# Reading a Nanobody Interface One Swap at a Time

The target is an oxidoreductase C-terminal domain-containing protein from Actinomycetes, possibly one domain of a longer chain. The binder is a nanobody (VHH), which meets its target mainly through three loops: CDR1, CDR2 and CDR3.

Target sequence: MPYVWSDQFGLKIQVAGRTDLADEVVPLHGDGLDGGPVRGTVVGYFAGGELVAVAAFGAARYLPRYRSLVAAGAGPAAVSAVAGELRSAATR

Starting binder sequence: QVQLQESGGGLVQSGGSLRLSCAASRNNVLILAWGWYRQAPGNQRELVASINFEGITNYVDSVKGRFTISRDIAENTVYLQMNSLNPEDTAVYYCKGDALLGISLNEYWGKGTQVTVSS

The predicted pose of the binder on its target:
């Protein structure tokens, strides 16, 4: 998985898919888009209601599932279901 | 292509205040860090203030207590509130954004806005 190291945050940023295709960026995990900790943040990139990319900030464990959803062109309902599943697993 | 656009510069009396704004042209770009820089004629461009995605700020000593950087993540916009301005603050002010595009972190610069402080 290609990545860039962020000296500013001390973590890897990993991306699956094509962020340049997107018309909307939304949070999937974590609070980084809301001014909270960047580590553990995952953002989803949507184009026309289809997941086209995902960026993970020190959160590589989520990428296999989201990479599959990008490949499938998953819609918001499928993405939301996976996000909910992964959040429930992480609270243990 | 990311474009950054500054606004809010102008002419102000010593002791006055200005608020600079800088906005990114696209909503599909994450700006992970913002900086304000300034350049007076004949000088090198210098960092004035910076803010990262977590909200951690840094300031050059000459502006501490007078300038405040802030940002609006949802609007992809950064601000610089400049209080107690003096003639030494006269410069072109540039915003910089460190944007995530794919796996690349790229820096983008605005075109600059003139701030002139008269005595």
């Amino acid at each position: 998985m290609p990545y860039v190291w962020s000296d500013q945050f001390g973590l890897k940023i990993q991306v699956a898919g094509r962020t340049d295709l997107a018309d909307e960026v939304v949070p999937l995990h974590g609070d980084g888009l809301d001014g909270g900790p960047v580590r553990g943040t995952v953002v989803g990139y949507f184009a026309g209601g289809e997941l086209v990319a995902v960026a993970a900030f020190g959160a590589a464990r989520y990428l296999p599932r989201y990479r599959s959803l990008v490949a499938a062109g998953a819609g918001p309902a499928a993405v939301s279901a996976v996000a909910g599943e992964l959040r429930s697993a992480a609270t243990r | 292509q990311v474009q950054l656009q500054e606004s809010g510069g102008g002419l102000v009396q010593s002791g006055g205040s200005l608020r600079l704004s800088c906005a990114a042209s696209r909503n599909n770009v994450l700006i992970l860090a913002w900086g304000w820089y300034r350049q007076a004629p004949g000088n090198q461009r210098e960092l004035v203030a910076s803010i990262n995605f977590e909200g951690i700020t840094n300031y050059v000593d000459s502006v501490k207590g007078r300038f405040t950087i802030s940002r609006d993540i949802a609007e992809n916009t950064v601000y610089l509130q400049m209080n107690s301005l003096n003639p030494e603050d006269t410069a072109v002010y540039y915003c910089k954004g460190d944007a995530l595009l794919g796996i690349s972190l790229n820096e983008y610069w605005g075109k600059g806005t003139q701030v002139t402080v008269s005595s």

The target site combines strands and loops. Oily strand residues, such as V4, I13, V15, V43, Y45 and F57, lie near a loop holding F9, another running from G32 to R39, and a more polar stretch around R18, T19, D20, D23 and E24. For the starting binder, the model finds no placement it can trust.

Structures and binding changes alike are a computer model's predictions, not laboratory observations. Each step tests swaps on the parent sequence, meaning the best design so far.

## 1. A33L

Problem: Position 33 of the binder is in CDR1. A33L replaces a tiny side chain with a larger, oily one. Does the extra bulk help?

Solution: The swap is predicted to leave binding about unchanged, so the parent sequence stays as it was. A33 has no trustworthy placement to compare with, while L33 is modelled against target Q8. That contact alone brings no predicted gain here.

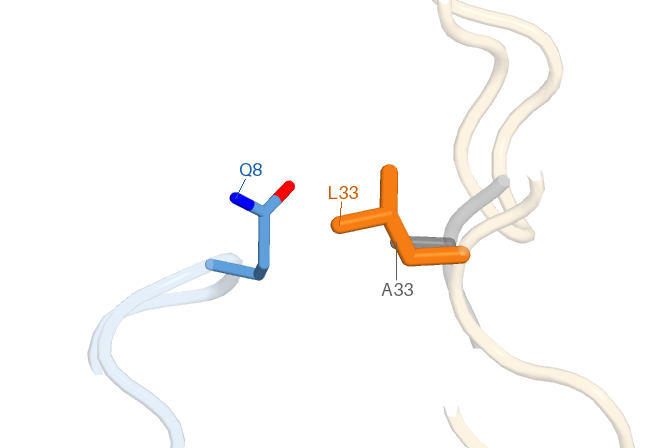
Close-up of A33L near target residue Q8, with the old side chain in gray, the new one in orange and the target in blue. Each close-up shows one of several predicted models, with close polar atoms joined by dashes; the text follows the consensus of the predictions, so the two can differ.

## 2. L101Y

Problem: Position 101 is in CDR3 of the binder. L101Y exchanges an oily side chain for an aromatic one with a hydroxyl group. What does the ring change?

Solution: Binding is predicted to stay about level, and L101 is kept. Neither the old nor the new side chain is placed reliably, so there are no contacts from which to draw a reason.

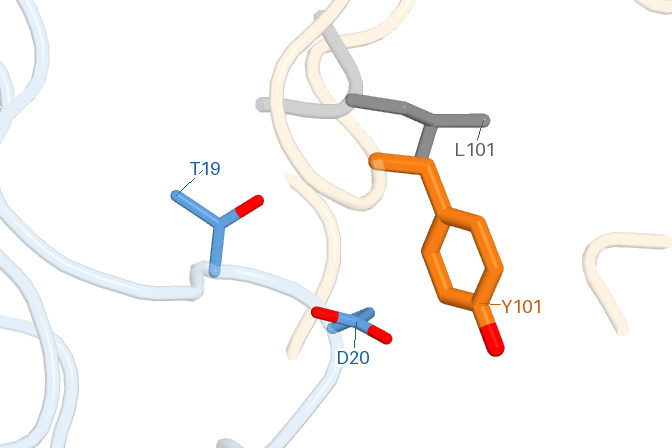
Close-up of L101Y, with target residues T19 and D20 drawn.

## 3. L32P

Problem: L32 is another oily CDR1 residue. L32P introduces proline, whose ring restricts the backbone. Can the loop accept it?

Solution: L32P is predicted to weaken binding, and it is not carried forward. The model is unsure of the pose both before and after, so the contacts cannot say why. Proline's stiffness may play a part, but that is only an inference.

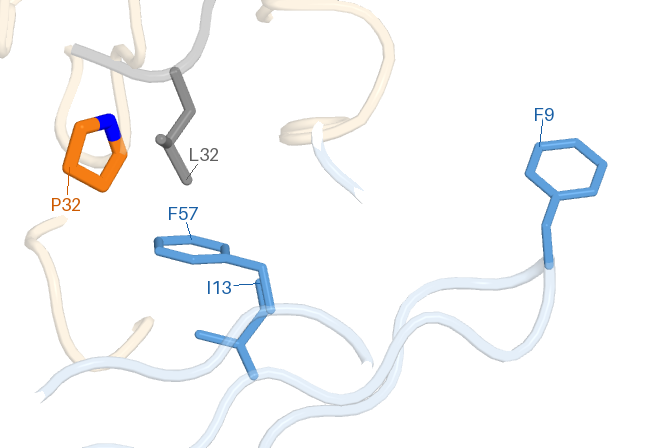
Close-up of L32P, with target residues F9, I13 and F57 drawn.

## 4. L32Y + L100D

Problem: Two leucines change together. L32Y puts an aromatic residue in CDR1, and L100D puts a negative charge in CDR3. How does the pair fare?

Solution: Together they are predicted to weaken binding, and the parent sequence keeps both leucines. No reliable contacts exist on either side of the comparison. Because the swaps arrive as a pair, the loss cannot be assigned to either one.

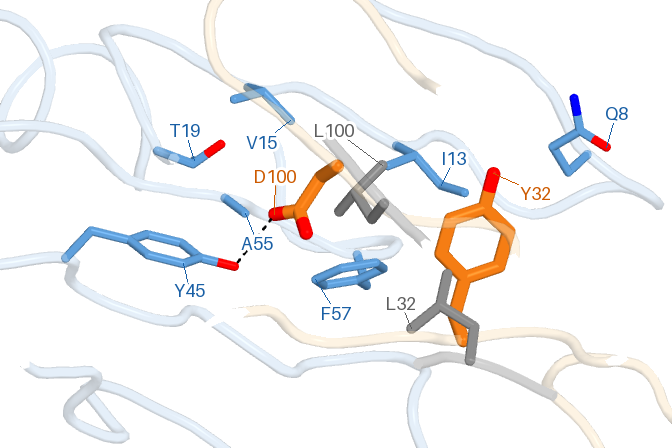
Close-up of L32Y + L100D, with target residues including I13, V15, Y45 and F57 drawn.

## 5. R26K + N28T

Problem: Both swaps are in CDR1. R26K keeps a positive charge on a different side chain, while N28T trades an amide for a compact side chain carrying a methyl and a hydroxyl. Do they help the loop?

Solution: The pair is predicted to strengthen binding, and both swaps join the parent sequence. The model now places them: K26 only grazes target D20, while T28 sits against A22, D23, E24 and V25. The contacts at 28 are more extensive, but this step does not separate the two contributions.

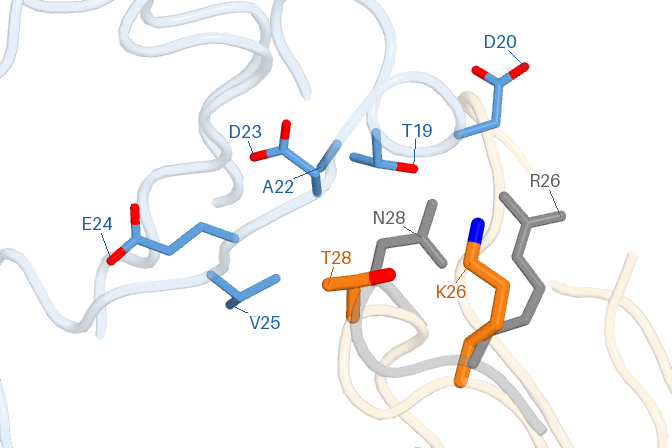
Close-up of R26K + N28T, with target residues D20, A22, D23, E24 and V25 drawn.

## 6. T28V

Problem: Valine is close to threonine in size but has no hydroxyl. With T28V, does shape alone suffice?

Solution: No: this swap is predicted to weaken binding, and T28 remains. T28 rests against A22, D23, E24 and V25, whereas V28 has no dependable placement. Since the two side chains are so similar in size, the lost polarity is a plausible reason, given the acidic neighbors.

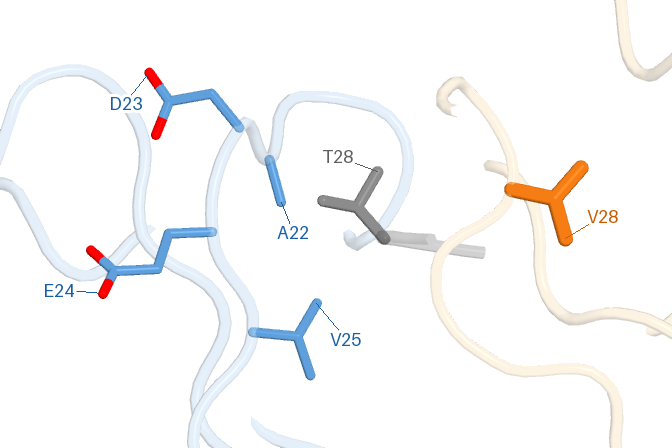
T28V laid onto the earlier design's pose, with target residues A22, D23, E24 and V25 drawn.

## 7. L101Y

Problem: The tyrosine swap in CDR3 returns, now on a parent sequence carrying K26 and T28. Does the new background matter?

Solution: This time L101Y is predicted to strengthen binding, and Y101 is carried forward. L101 made only slight contact with target T19 and D20, while Y101 lies firmly against D20. Nearby, binder L100 gains contact with I13, although I103 loses P2 and V15. Tyrosine's larger, partly polar surface may suit D20 better, and the contrast with the earlier test shows that a swap's effect can depend on its background.

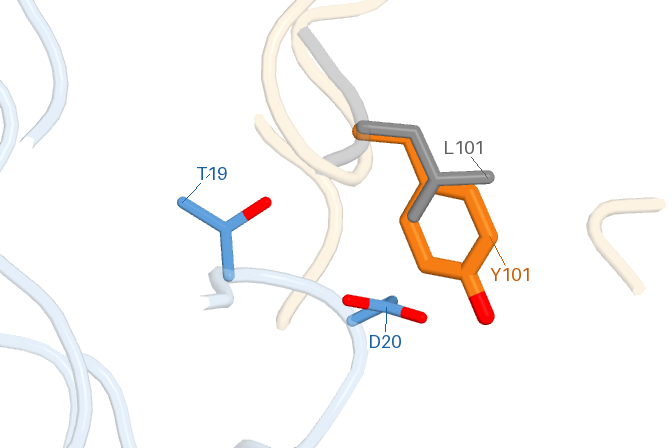
Close-up of L101Y on the later parent sequence, with target residues T19 and D20 drawn.

## 8. I103L

Problem: I103 is also in CDR3. I103L moves the branch point of an oily side chain without changing its size. Is the site sensitive to that?

Solution: Predicted binding hardly moves, so I103 is retained. The isoleucine lightly touches V4 and G17 of the target, and the leucine settles against V15 instead. Both are oily and similar in bulk, which may be why the exchange makes little difference.

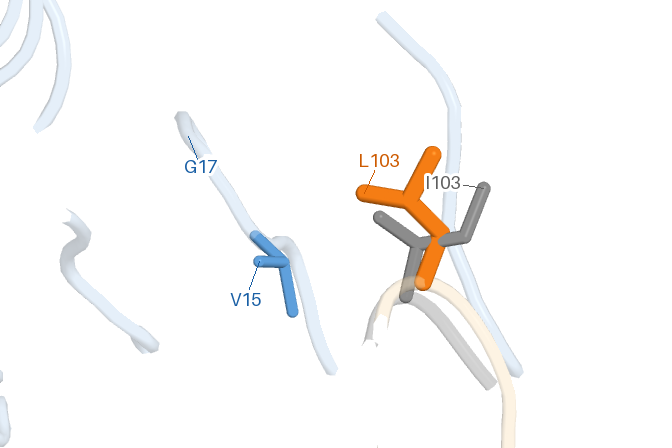
Close-up of I103L, with target residues V15 and G17 drawn.

## 9. G102N

Problem: G102 in CDR3 has no side chain beyond a hydrogen, but its backbone already hydrogen-bonds to target T19. G102N adds a polar amide. What can that group do?

Solution: The swap is predicted to strengthen binding by a large margin, and N102 enters the parent sequence. The backbone bond to T19 survives, and the new side chain adds hydrogen bonds to the backbone of T19 and to the side chains of T19 and D20. Neighboring I103 also gains contact with Y3, Q14 and V15. An amide can both give and accept hydrogen bonds, which likely suits this polar stretch.

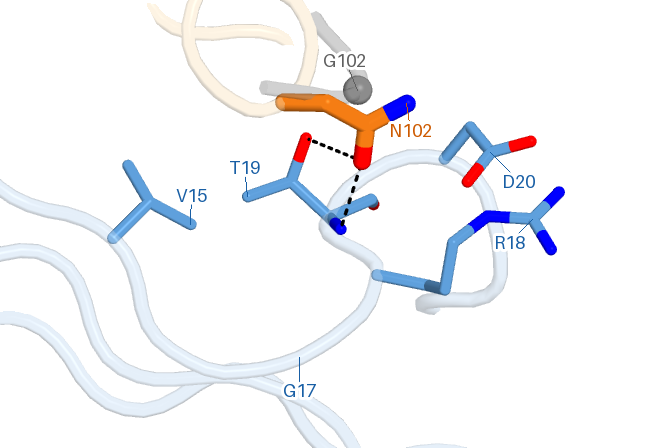
Close-up of G102N, with target residues including G17, R18, T19 and D20 drawn.

## 10. A33L + Y101R

Problem: A33L is tried again in CDR1, alongside Y101R, which places a positive charge close to the target's acidic D20. What does the combination do?

Solution: The two swaps together are predicted to strengthen binding, and both are carried forward. A33 barely met Q8, whereas L33 covers it more fully. R101 stays against D20, as Y101 did, and N102 gains contact with R18 and D20, while N52 gives up its contact with Q8. Opposite charges at 101 and D20 could help, but the gain belongs to the pair as tested.

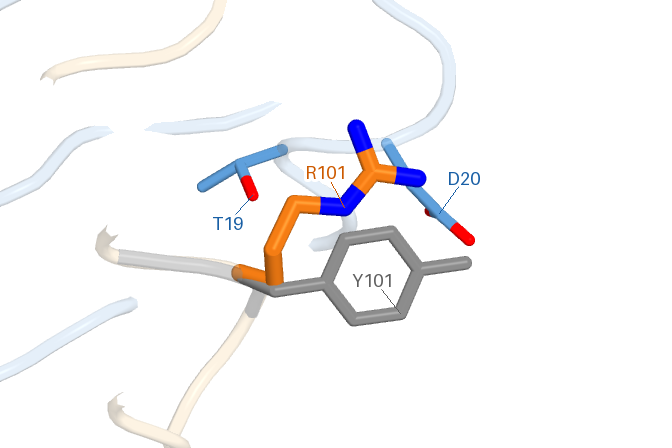
Close-up of Y101R from the step A33L + Y101R, with target residues T19 and D20 drawn.

## 11. T28K

Problem: Target D23 and E24, both negative, lie beside T28. T28K offers them a positive charge. Is that a better match?

Solution: T28K is predicted to weaken binding severely, and T28 is kept. The threonine's contacts with A22, D23, E24 and V25 have no reliable counterpart for K28. Attraction between charges is evidently not enough in the model; the longer side chain may fit poorly where a compact one sits.

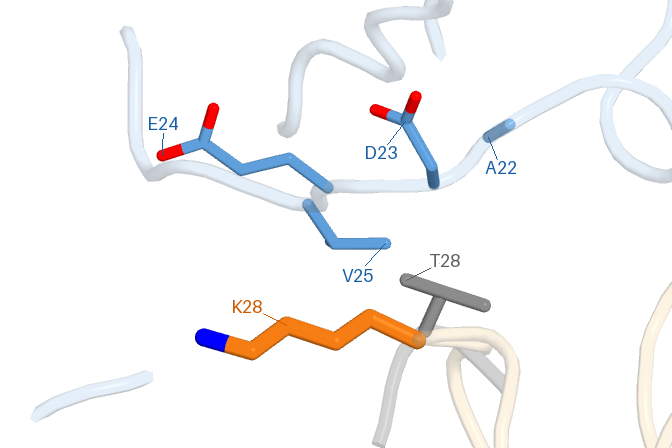
Close-up of T28K, with target residues A22, D23, E24 and V25 drawn.

## 12. L30F

Problem: L30 is an oily residue in CDR1. L30F stays oily but adds an aromatic ring. Is bigger better?

Solution: A steep loss of binding is predicted, and the parent sequence retains L30. The leucine nestles among target V43, Y45 and F57, but the model cannot place F30 with confidence. The ring's extra bulk is a possible reason.

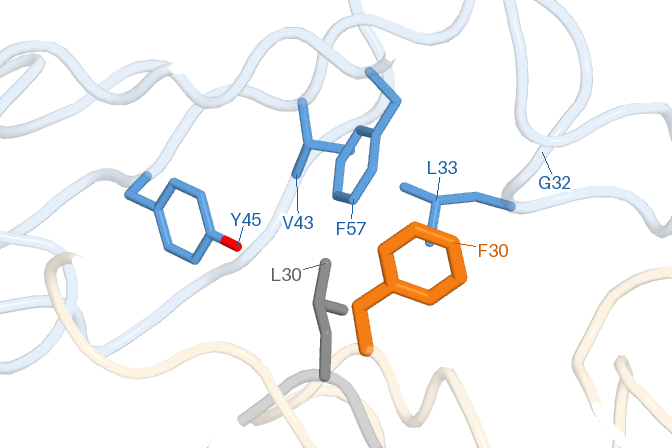
Close-up of L30F, with target residues including V43, Y45 and F57 drawn.

## 13. L100P

Problem: L100 is in CDR3. L100P shortens the oily side chain and stiffens the backbone. Will the loop tolerate it?

Solution: Binding is predicted to fall sharply, and L100 stays. In the parent sequence this leucine lies against I13 and V15, an oily match, while P100 has no trustworthy pose. Proline's smaller side chain probably cannot fill the same role, and its rigidity may add to the problem.

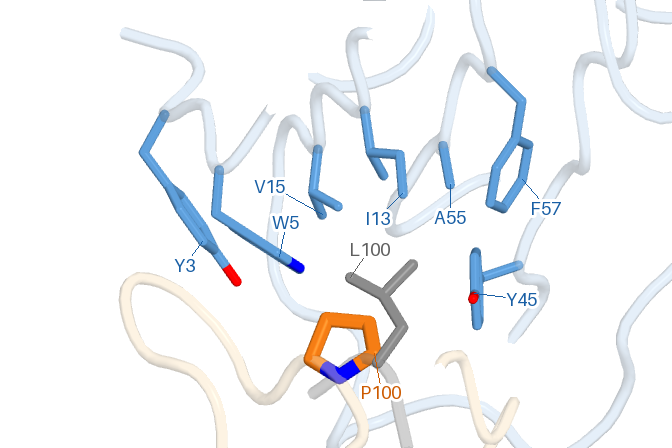
Close-up of L100P, with target residues including I13, V15 and F57 drawn.

## 14. F53K + L100I

Problem: F53K exchanges an aromatic CDR2 residue for a charged one, while L100I makes a mild change of shape in CDR3. What happens when both are made?

Solution: The double swap is predicted to weaken binding greatly, and neither change is kept. F53 had been covering F9, G32, L33 and V38, and L100 had been against I13 and V15; neither replacement is confidently placed. Charge is a poor substitute for an aromatic ring on an oily surface, but the test does not show how much each swap costs.

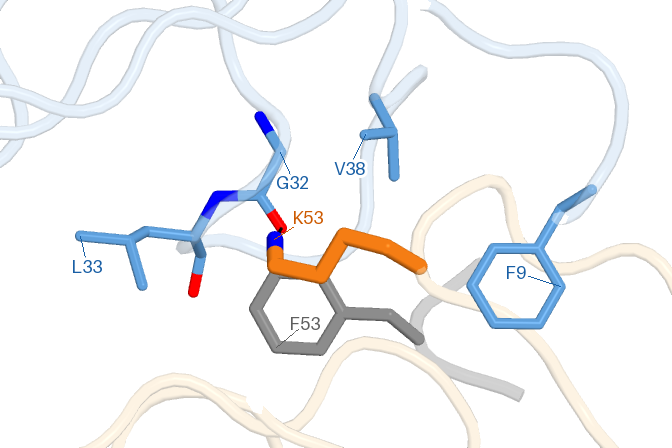
Close-up of F53K from the step F53K + L100I, with target residues F9, G32, L33 and V38 drawn.

## 15. N52T

Problem: N52 is a CDR2 residue with an amide side chain. N52T keeps some polarity in a smaller group. Is a hydroxyl enough?

Solution: Predicted binding drops heavily, so N52 remains. The asparagine hydrogen-bonds to target Q8 and rests on F9, but T52 keeps no steady contact with the target. Binder R101 does gain a salt bridge with D20, yet this does not rescue the design. The likely loss is the amide's reach to Q8.

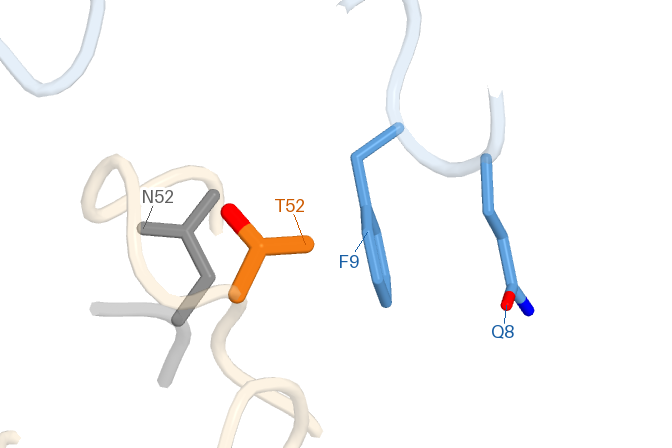
Close-up of N52T, with target residues Q8 and F9 drawn.

## 16. F53G + L105Y

Problem: F53G strips the aromatic side chain from CDR2, and L105Y puts an aromatic one into CDR3. Can one offset the other?

Solution: The pair is predicted to weaken binding by a wide margin and is not carried forward. F53's contacts with F9, G32, L33 and V38, and L105's with V4, are no longer supported by a reliable pose. Removing the ring leaves nothing to cover that oily patch, though L105Y could also contribute to the loss.

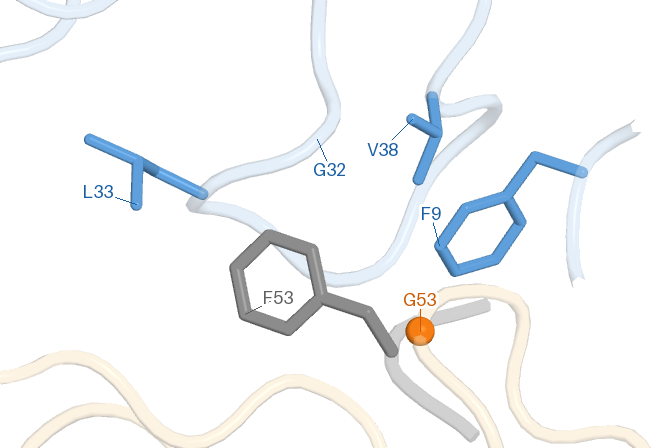
F53G from the step F53G + L105Y, laid onto the earlier design's pose, with target residues F9, G32, L33 and V38 drawn.

## 17. N102Y

Problem: N102Y replaces the CDR3 amide with a large aromatic side chain that still has a hydroxyl. Can it take over the polar role?

Solution: It is predicted to weaken binding markedly, and N102 is kept. Y102 retains the backbone hydrogen bond to T19 and gains one to R18, but loses the side-chain bonds to T19 and to the backbone of D20. Contacts elsewhere go too: L32 with F9, R101 with D20, and I103 with V15. A single hydroxyl probably cannot replace the amide's bonding.

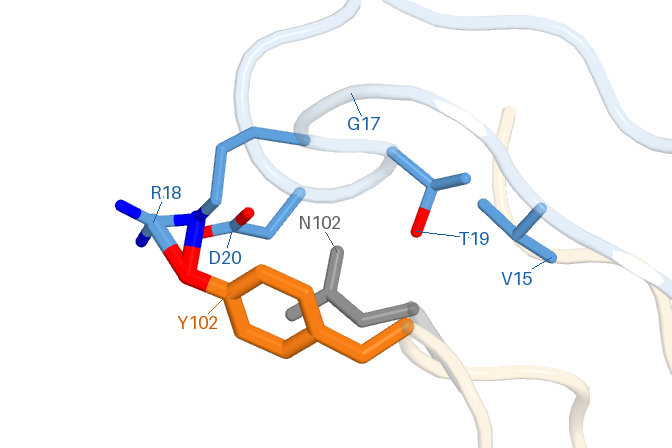
Close-up of N102Y, with target residues including R18, T19 and D20 drawn.

## 18. R101S

Problem: R101S removes both length and positive charge beside target D20. How much does the arginine matter?

Solution: Little change in binding is predicted, and the parent sequence keeps R101. The arginine lies against D20, while S101 merely brushes T19. N102 also loses its contacts with R18 and D20, including a bond to the backbone of D20. Why these losses cost so little is not clear from the contacts.

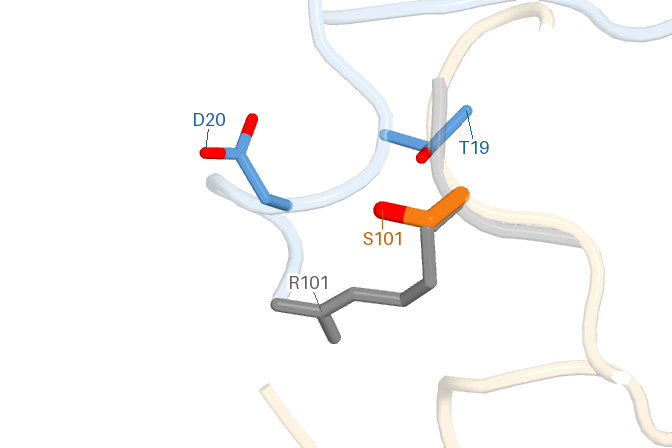
Close-up of R101S, with target residues T19 and D20 drawn.

## 19. L30N

Problem: L30N puts a polar amide of similar size where an oily CDR1 side chain was. Can the site accommodate it?

Solution: The swap is predicted to weaken binding drastically, and L30 stays. Its contacts with V43, Y45 and F57 have no dependable equivalent for N30. An amide placed among mostly oily neighbors probably gives up favorable burial.

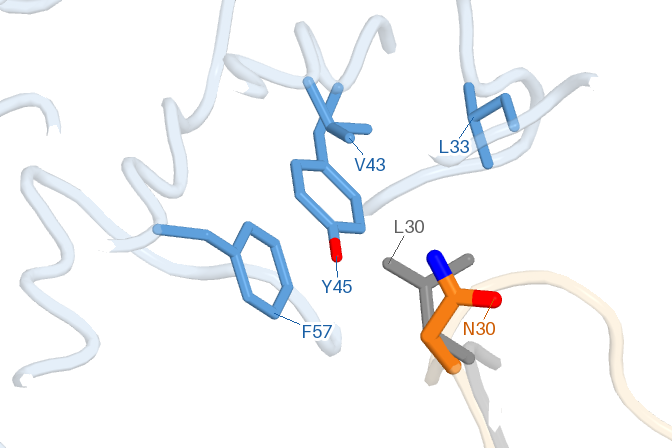
L30N laid onto the earlier design's pose, with target residues L33, V43, Y45 and F57 drawn.

## The best design

The overall best is the parent sequence formed at step 10. It differs from the start by R26K, N28T, A33L, L101R and G102N, and is predicted to bind far more strongly, with a confidently modelled interface.

Final binder sequence: QVQLQESGGGLVQSGGSLRLSCAASKNTVLILLWGWYRQAPGNQRELVASINFEGITNYVDSVKGRFTISRDIAENTVYLQMNSLNPEDTAVYYCKGDALRNISLNEYWGKGTQVTVSS

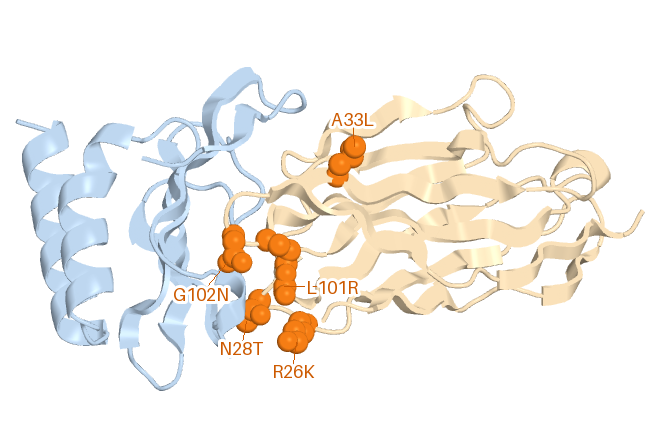
The whole final complex, with the target in pale blue, the binder in pale orange, and the side chains that differ from the start as orange spheres.

## What this target wants from a binder

The predictions favor an oily core with precise polar contacts around it. In CDR1, position 30 wants leucine against V43, Y45 and F57: both a larger ring and a polar amide are predicted to be costly. L32, against F9 and F57, also looks best left alone, though its tyrosine test included a second swap. Position 28 favors compact threonine over valine or lysine. L33 covers Q8, but brought no predicted gain by itself in the starting design.

In CDR2, N52 should keep its amide for Q8 and F9. An aromatic residue at 53 suits the patch formed by F9, G32, L33 and V38, although both replacements were tested with companions. E54, never varied, hydrogen-bonds through its side chain to the backbone of V38.

In CDR3, N102 is the clearest polar anchor, favored over both glycine and tyrosine at the T19 and D20 stretch. Leucine at 100 suits I13 and V15; proline there is predicted to be harmful, while aspartate and isoleucine were never tested alone. Position 103 accepts isoleucine or leucine, and position 101 is more forgiving, with serine predicted to do about as well as arginine.

The predictions therefore advise against placing charge or polarity in the oily contacts, forcing bulk in at position 30, or adding a positive charge at 28 simply because acidic residues are near.